Side-chain recognition between a minibinder and a bacterial iron-containing redox enzyme

The starting design is an 83-residue minibinder that rests its β-strands and a helix against helices and loops of its target, a bacterial protein of the iron-containing redox enzyme family. All structures and effects on binding described here come from computation, not experiment.

Target sequence, possibly a single domain of the protein: MDAASWRKNIGEMVRQYARSPQLQHYFSVRMTRERAQLMLKQLALYVRHRRDCWANVSSNCPEMAVKHKILEHEMGEVIKDKYSEHGHLDLIVRQGRAVGLSPEDILNAEPIPTTRATLYAWAWLTRSKSWIEGIAALTVTEWGNDDRLLGDLGGGHSTRMARRWMDDMGLKMKDMPNFEAHSEADEEHSDMFLPFLSRFATGEKEKLAFQAVQESLDLFAIYREGVAVAMEKLPA

Starting design: SDPNFIYVASKLKTSKGRVLSLFSKYPKALNLSDAEIVARVIKEMKKYGFFDNEDDGPVLLIVILVFDAQGEELNKINHPYKP

Modelled complex:
């Protein structure tokens, strides 16, 4: 399957996930300072853990061109890119200041049970399945921030949630550097690994790659719903 | 997505390369022209502080994409911005 066909098929899977009841619930929660703190703590746990997931895939992959692309991706996430002088975890720390979180609060965050369960499942998907299934499972996560793909829903997740924080808490865009960064970078990052799916996810591996995409989207639905439920337990 | 609405994704671009994104939706019944969409988007962007960071340089362009409830791109507006 060529890269354009992979983009079309995965894009439809992401659109269906974005329209799920779990995501509708997640974006319906009225945001408060305390709820935003919970959201960012879980996001920081996810962002930190994703580094391990990419390392697992790189360790499993014999193709040097793929390892090189993973390092390129991780350079932007960990060290710096156009939007982050000190990596994307730093963007979360800076956004946390707007809602009263210290860097230590974020560093010491504990996962809620659904975050913990989904992090374990992504670790298993990237360590214990083939490297091409791991690529498929991880790349789809950036597609949730694609404003064009999800335009009929109000954009990608970061654009949509930034609107909620601005409306519900009176914050400005400059208070949310993590949402700002992910609202722009999404299309370029979405396309980074499509050539490898086209080249290596052939024959029976094509079906396995699609299964890995769906499993990863199901985990995102569980993760987002878990955060929504946990936030609702805090005062509105 | 609600078929009675249009969905509007907007990106504000500055001279120093900063890009800021805004989501909006509007009832189809309003029959908004391109100019009316631009005016509404700019008003919301001002409300949310998109013009407030002088370190970004002047705003050069606002790109607006309009979608139906099925996700089909109906229109693209490239609005050069002059204060």
């Amino acid at each position: 399957m060529d890269a354009a066909s992979w983009r079309k098929n995965i894009g439809e899977m992401v659109r269906q996930y974005a329209r799920s009841p779990q995501l509708q619930h997640y974006f319906s929660v009225r945001m408060t300072r305390e709820r935003a703190q919970l959201m960012l703590k879980q996001l920081a746990l996810y962002v930190r853990h994703r580094r391990d997931c990419w390392a697992n895939v790189s360790s499993n992959c014999p193709e040097m061109a793929v390892k090189h692309k993973i390092l390129e991706h991780e350079m932007g996430e960990v060290i710096k890119d156009k939007y982050s002088e000190h990596g994307h975890l730093d963007l979360i720390v800076r956004q946390g200041r707007a809602v009263g979180l210290s860097p230590e609060d974020i560093l010491n965050a504990e996962p809620i049970p659904t975050t913990r369960a989904t992090l374990y499942a992504w670790a298993w998907l990237t360590r214990s399945k083939s490297w091409i299934e791991g690529i498929a499972a991880l790349t789809v996560t950036e597609w949730g921030n694609d404003d064009r793909l999800l335009g009929d829903l109000g954009g990608g997740h970061s654009t949509r949630m930034a609107r909620r924080w601005m409306d519900d808490m009176g914050l400005k865009m400059k208070d949310m550097p993590n949402f700002e960064a992910h609202s722009e970078a999404d299309e370029e990052h979405s396309d980074m690994f499509l050539p490898f799916l086209s080249r290596f996810a052939t024959g029976e591996k094509e079906k396995l790659a699609f299964q890995a995409v769906q499993e990863s989207l199901d985990l995102f639905a569980i993760y987002r719903e878990g955060v929504a439920v946990a936030m609702e337990k805090l005062p509105a | 997505s609600d078929p009675n609405f249009i969905y509007v994704a907007s990106k504000l671009k500055t001279s120093k390369g900063r890009v800021l994104s805004l989501f909006s939706k509007y009832p189809k019944a309003l029959n908004l022209s391109d100019a009316e969409i631009v005016a509404r988007v700019i008003k919301e962007m001002k409300k949310y502080g998109f013009f407030d960071n002088e370190d970004d340089g002047p705003v050069l362009l606002i790109v607006i994409l309009v979608f139906d409830a099925q996700g089909e791109e109906l229109n693209k507006i490239n609005h050069p911005y002059k204060p």

The binder's second strand runs from R18, which pairs with target E180, to F23, which lies against target G154. On its helix, E44 and Y48 engage target R163, and on its first strand K11 forms a salt bridge with target D147. Binder L65, F67 and E73 gather around target R148.

Round 1. F23→D in the second strand and F67→W in the third together score far below the starting design. The model cannot place this variant reliably, so no new contacts can be assigned. The phenylalanines had covered target G154, R148 and G151; a charge at position 23 or extra bulk at 67 may fit poorly, but the two effects cannot be separated. Both substitutions are dropped.

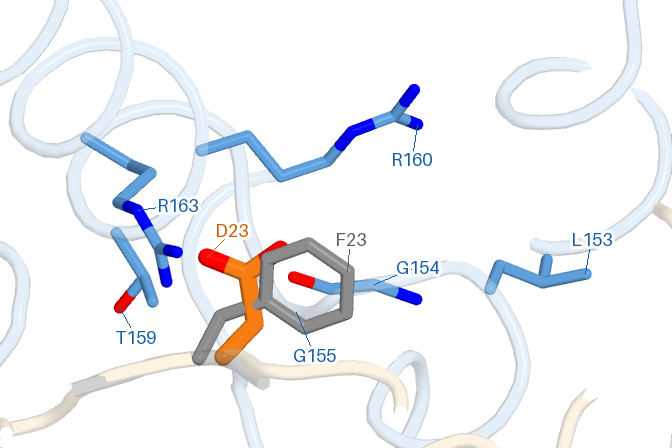
F23→D near target G154, T159 and R163, with the old side chain gray, the new one orange and target residues blue. Only one of the repeated predictions is pictured each time, with dashes for its possible hydrogen bonds; only those that persist from model to model count as bonds in the text.

Round 2. F23→N, made alone, is strongly favored by the calculation and becomes the running best. Asparagine keeps the contact with target G154 and the backbone hydrogen bond to target R163, and also meets target T159. A glycine-rich loop exposes its polar backbone, so a compact, neutral amide plausibly suits this part of the target better than a phenyl ring.

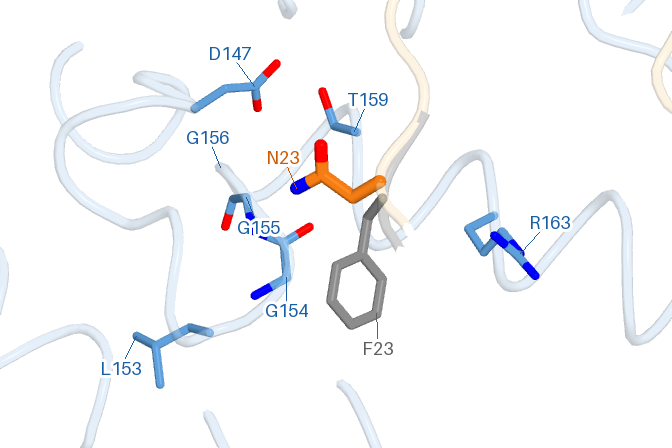
F23→N beside target D147, G154, G155, T159 and R163.

Round 3. For L65→Y in the third strand, the predicted effect is large and positive, and the substitution is kept. Both side chains lie against target R148, but tyrosine reaches farther and may offer the guanidinium group a broader, flatter partner. Adjustments elsewhere could contribute: binder A9 now touches target D147, and binder N23 hydrogen-bonds to that residue's backbone, although binder Y48 loses its backbone bond to target M173.

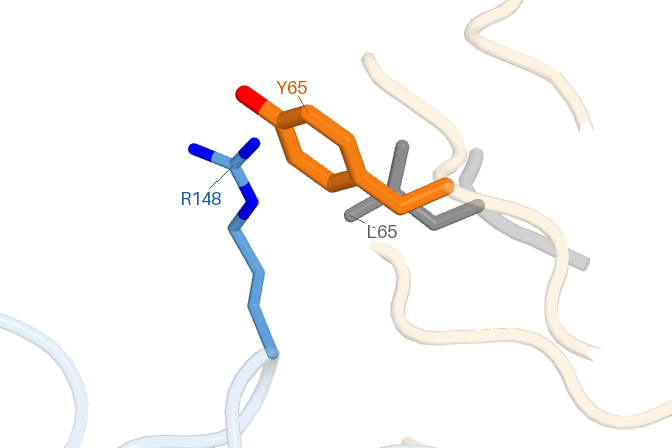
L65→Y with target R148.

Round 4. N23→K scores far below the running best, and asparagine stays. No dependable binding arrangement emerges for the variant. The asparagine nestles among target G154, G155 and T159, close to target R163, where lysine is probably too long and its positive charge unwelcome.

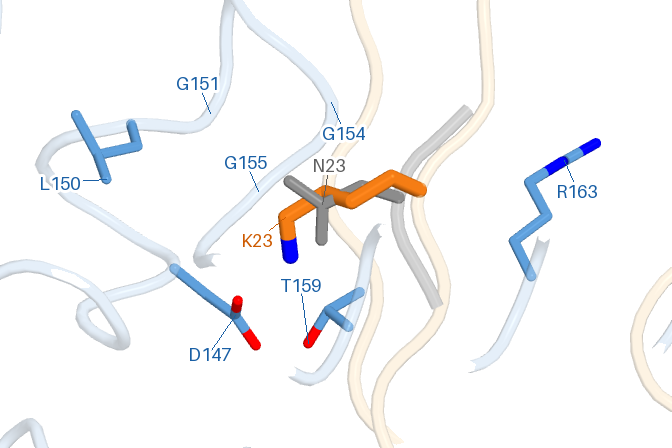
N23→K among target D147, G154, G155, T159 and R163.

Round 5. A9→V in the first strand and L20→K in the second are jointly predicted to be helpful, and both are carried forward. Each keeps its partners: target D147 for position 9, target M173 and E180 for position 20. The backbones of binder G17 and V19 gain hydrogen bonds to target K82 and Y83, while binder N23 and Y48 lose those to target D147 and R163, respectively. Valine may steady its strand and lysine may complement the nearby glutamate, but neither can be credited alone.

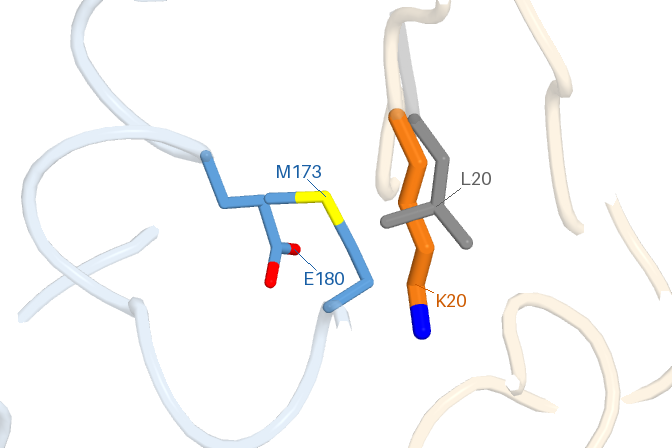
L20→K beside target M173 and E180.

Round 6. K47→R in the helix scores level with the running best and is not adopted. The hydrogen bond to target K172 uses the binder's backbone and survives the exchange. Arginine brings its charge near target R163, while binder Y48 regains a hydrogen bond to that residue, so small effects may cancel.

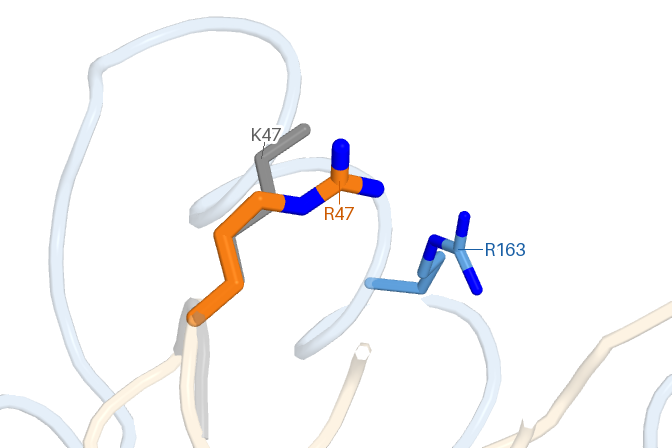
K47→R with target R163.

Round 7. The calculation is next applied to Y65→A with D68→L, both in the third strand, and strongly disfavors the pair. It finds no convincing placement on the target. Alanine is presumably too short to cover target R148 as tyrosine does. Binder D68 only grazes target D152, but its replacement could also disturb the binder itself, so the cause remains open. Neither substitution is kept.

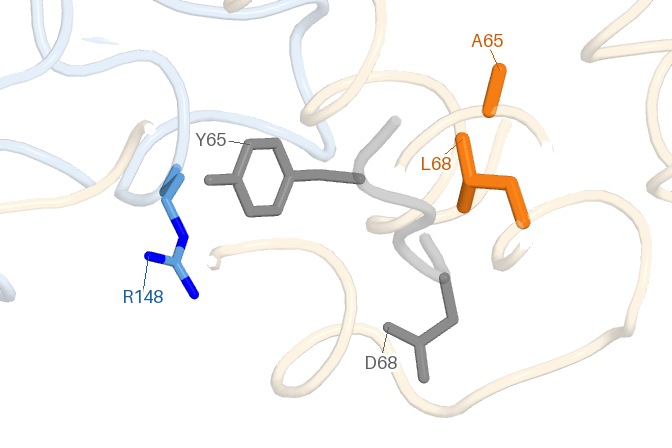
Y65→A and D68→L, laid onto the earlier design's pose, with target R148.

Round 8. S21→T in the second strand is predicted to be harmless but brings no gain, so serine remains. Threonine still touches target T159 but gives up serine's hydrogen bonding to target S183, and the strand's backbone bonds to target K82 and Y83 also disappear. A new salt bridge from binder K11 to target E184 may compensate.

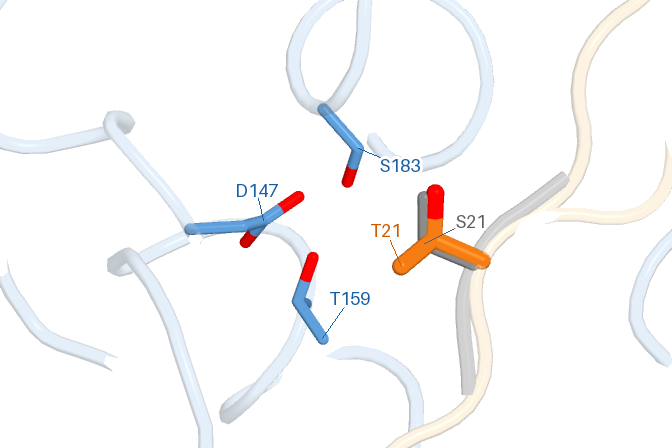
S21→T near target D147, T159 and S183.

Round 9. N4→D in a loop and V19→T in the second strand leave the prediction about where it was, and the running best stands. Position 4 has no lasting contact with the target in either form. Threonine, β-branched like valine, preserves the contact with target E184 and the backbone bond to target Y83, which may explain the tolerance.

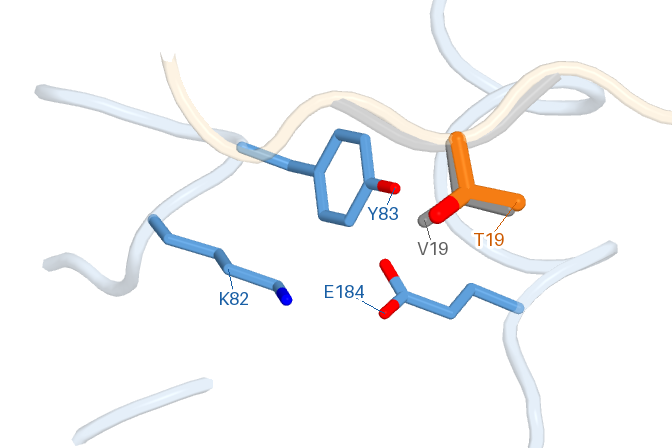
V19→T beside target K82, Y83 and E184.

Round 10. With the loop substitution Q70→K, the design is about as likely to bind as before, by the model. The backbone hydrogen bond to target R15 is lost, and lysine merely brushes target R19 and D152. That bond therefore seems to contribute little. Glutamine is retained.

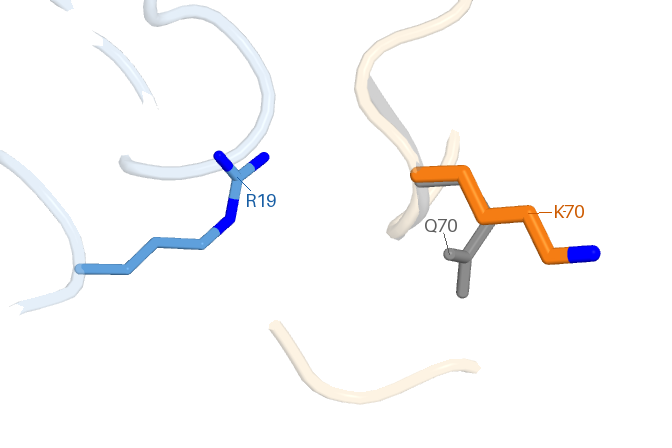
Q70→K with target R19.

Round 11. V19→A combined with F67→R scores below the running best and is set aside. Alanine still meets target E184, but the strand's bonds to target K82 and Y83 vanish. Arginine hydrogen-bonds to the backbone of target R148 in place of the ring's close packing, and binder E73 loses its salt bridge to that residue. Since the strand's bonds also lapse in round 8 without a net cost, disruption around target R148 is a plausible cause, though it is not isolated.

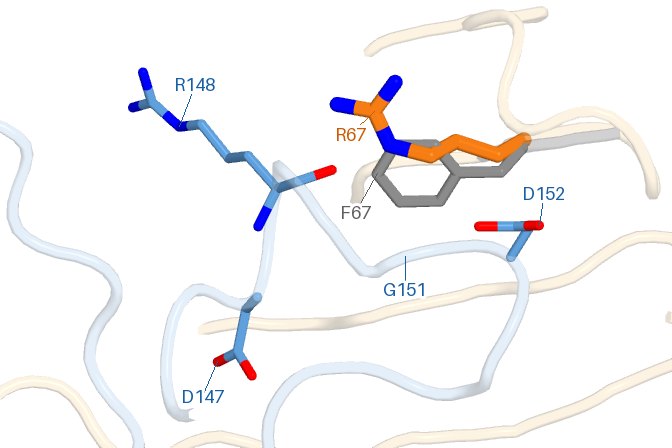
F67→R among target D147, R148, G151 and D152.

Round 12. At the binder's amino terminus, S1→A has a neutral predicted effect and is not taken up. Alanine stays against target D152 without serine's hydrogen bonds. Such bonds at a chain end may be worth little, because water readily replaces them.

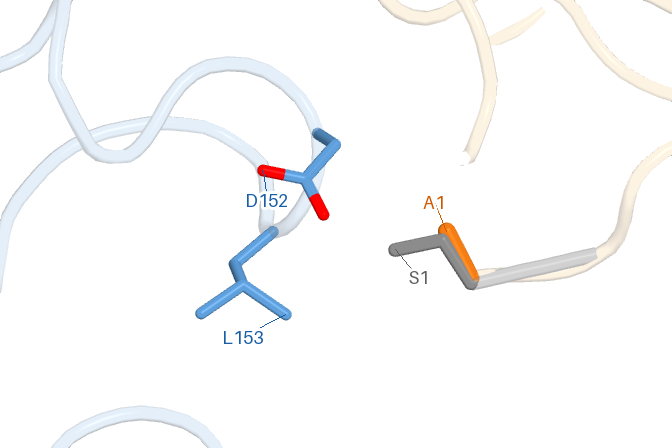
S1→A near target D152 and L153.

Round 13. F50→E, in the loop after the helix, is predicted to be harmful, so phenylalanine stays. The ring rests on target M166 and M173, whereas glutamate reaches only the latter. Binder K20 also leaves target M173 and forms a salt bridge with target E180. A carboxylate appears to be poor cover for these nonpolar methionines, and the new ion pair does not make up the difference.

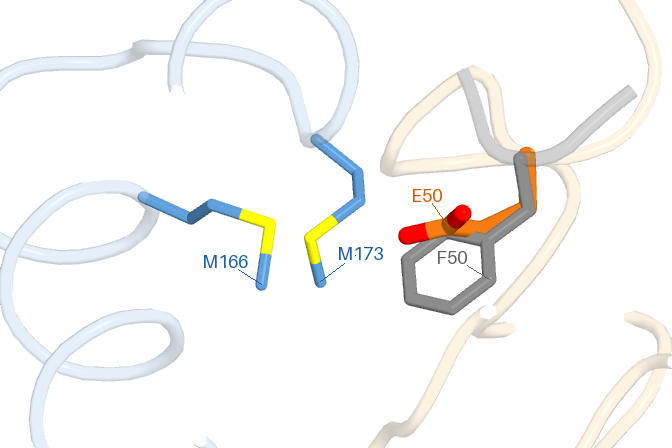
F50→E beside target M166 and M173.

Round 14. Y65→R scores about the same as the running best, which keeps its tyrosine. Arginine lies against target R148 despite their like charges. Guanidinium groups can stack, so the results at this position suggest that reach and a flat end group matter more than aromaticity.

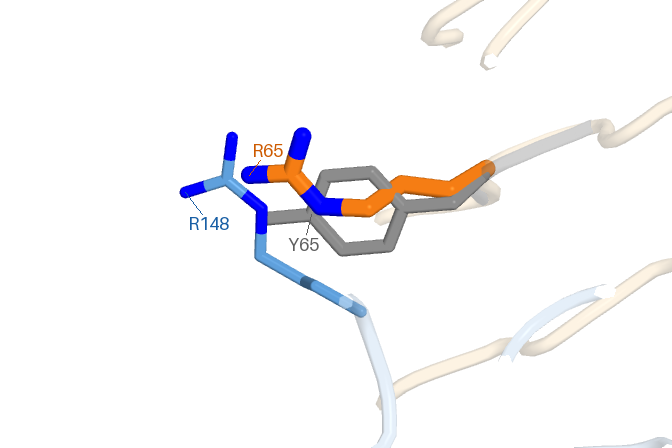
Y65→R with target R148.

Round 15. Y7→H in the first strand is neither favored nor disfavored, and tyrosine is retained. Histidine maintains the contact with target D152 and adds a hydrogen bond to its backbone, while binder Y48 again bonds to target R163. The contacts do not explain why these additions bring no benefit.

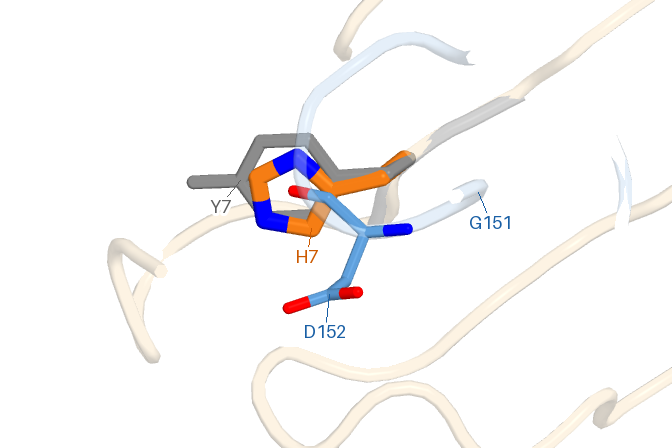
Y7→H near target G151 and D152.

The best design overall is that of round 5, carrying A9→V, L20→K, F23→N and L65→Y. It scores far above the starting design, and its interface is predicted with confidence.

Final design: SDPNFIYVVSKLKTSKGRVKSLNSKYPKALNLSDAEIVARVIKEMKKYGFFDNEDDGPVLLIVIYVFDAQGEELNKINHPYKP

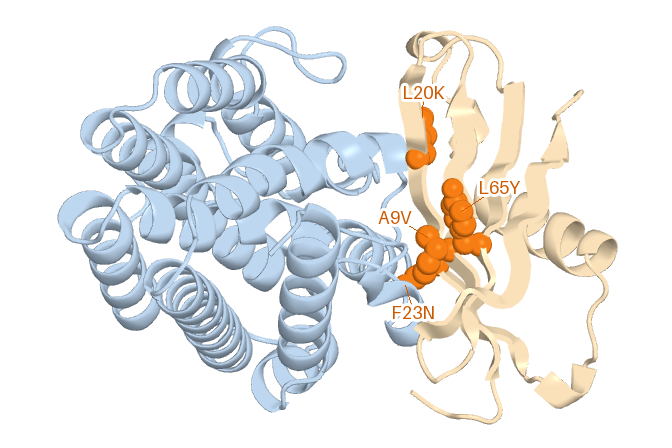
The final complex, with the target pale blue, the binder pale orange and the side chains that differ from the start as orange spheres.

Against this target, the predictions most clearly favor a compact, neutral amide at binder position 23 beside the glycine-rich loop, a long, flat-ended tyrosine or arginine at 65 against target R148, and a nonpolar ring at 50 over target M166 and M173. Valine at 9 and lysine at 20 are favored as a pair. Phenylalanine is the prudent choice at 67, although its replacements appear only alongside other substitutions. Binder positions 1, 4, 7, 19, 21, 47 and 70 tolerate the modest changes tried, and a hydrogen bond gained or lost there is a poor guide to the outcome. The predictions argue against bulk or charge at 23, a carboxylate at 50 and, less certainly, a very short side chain at 65.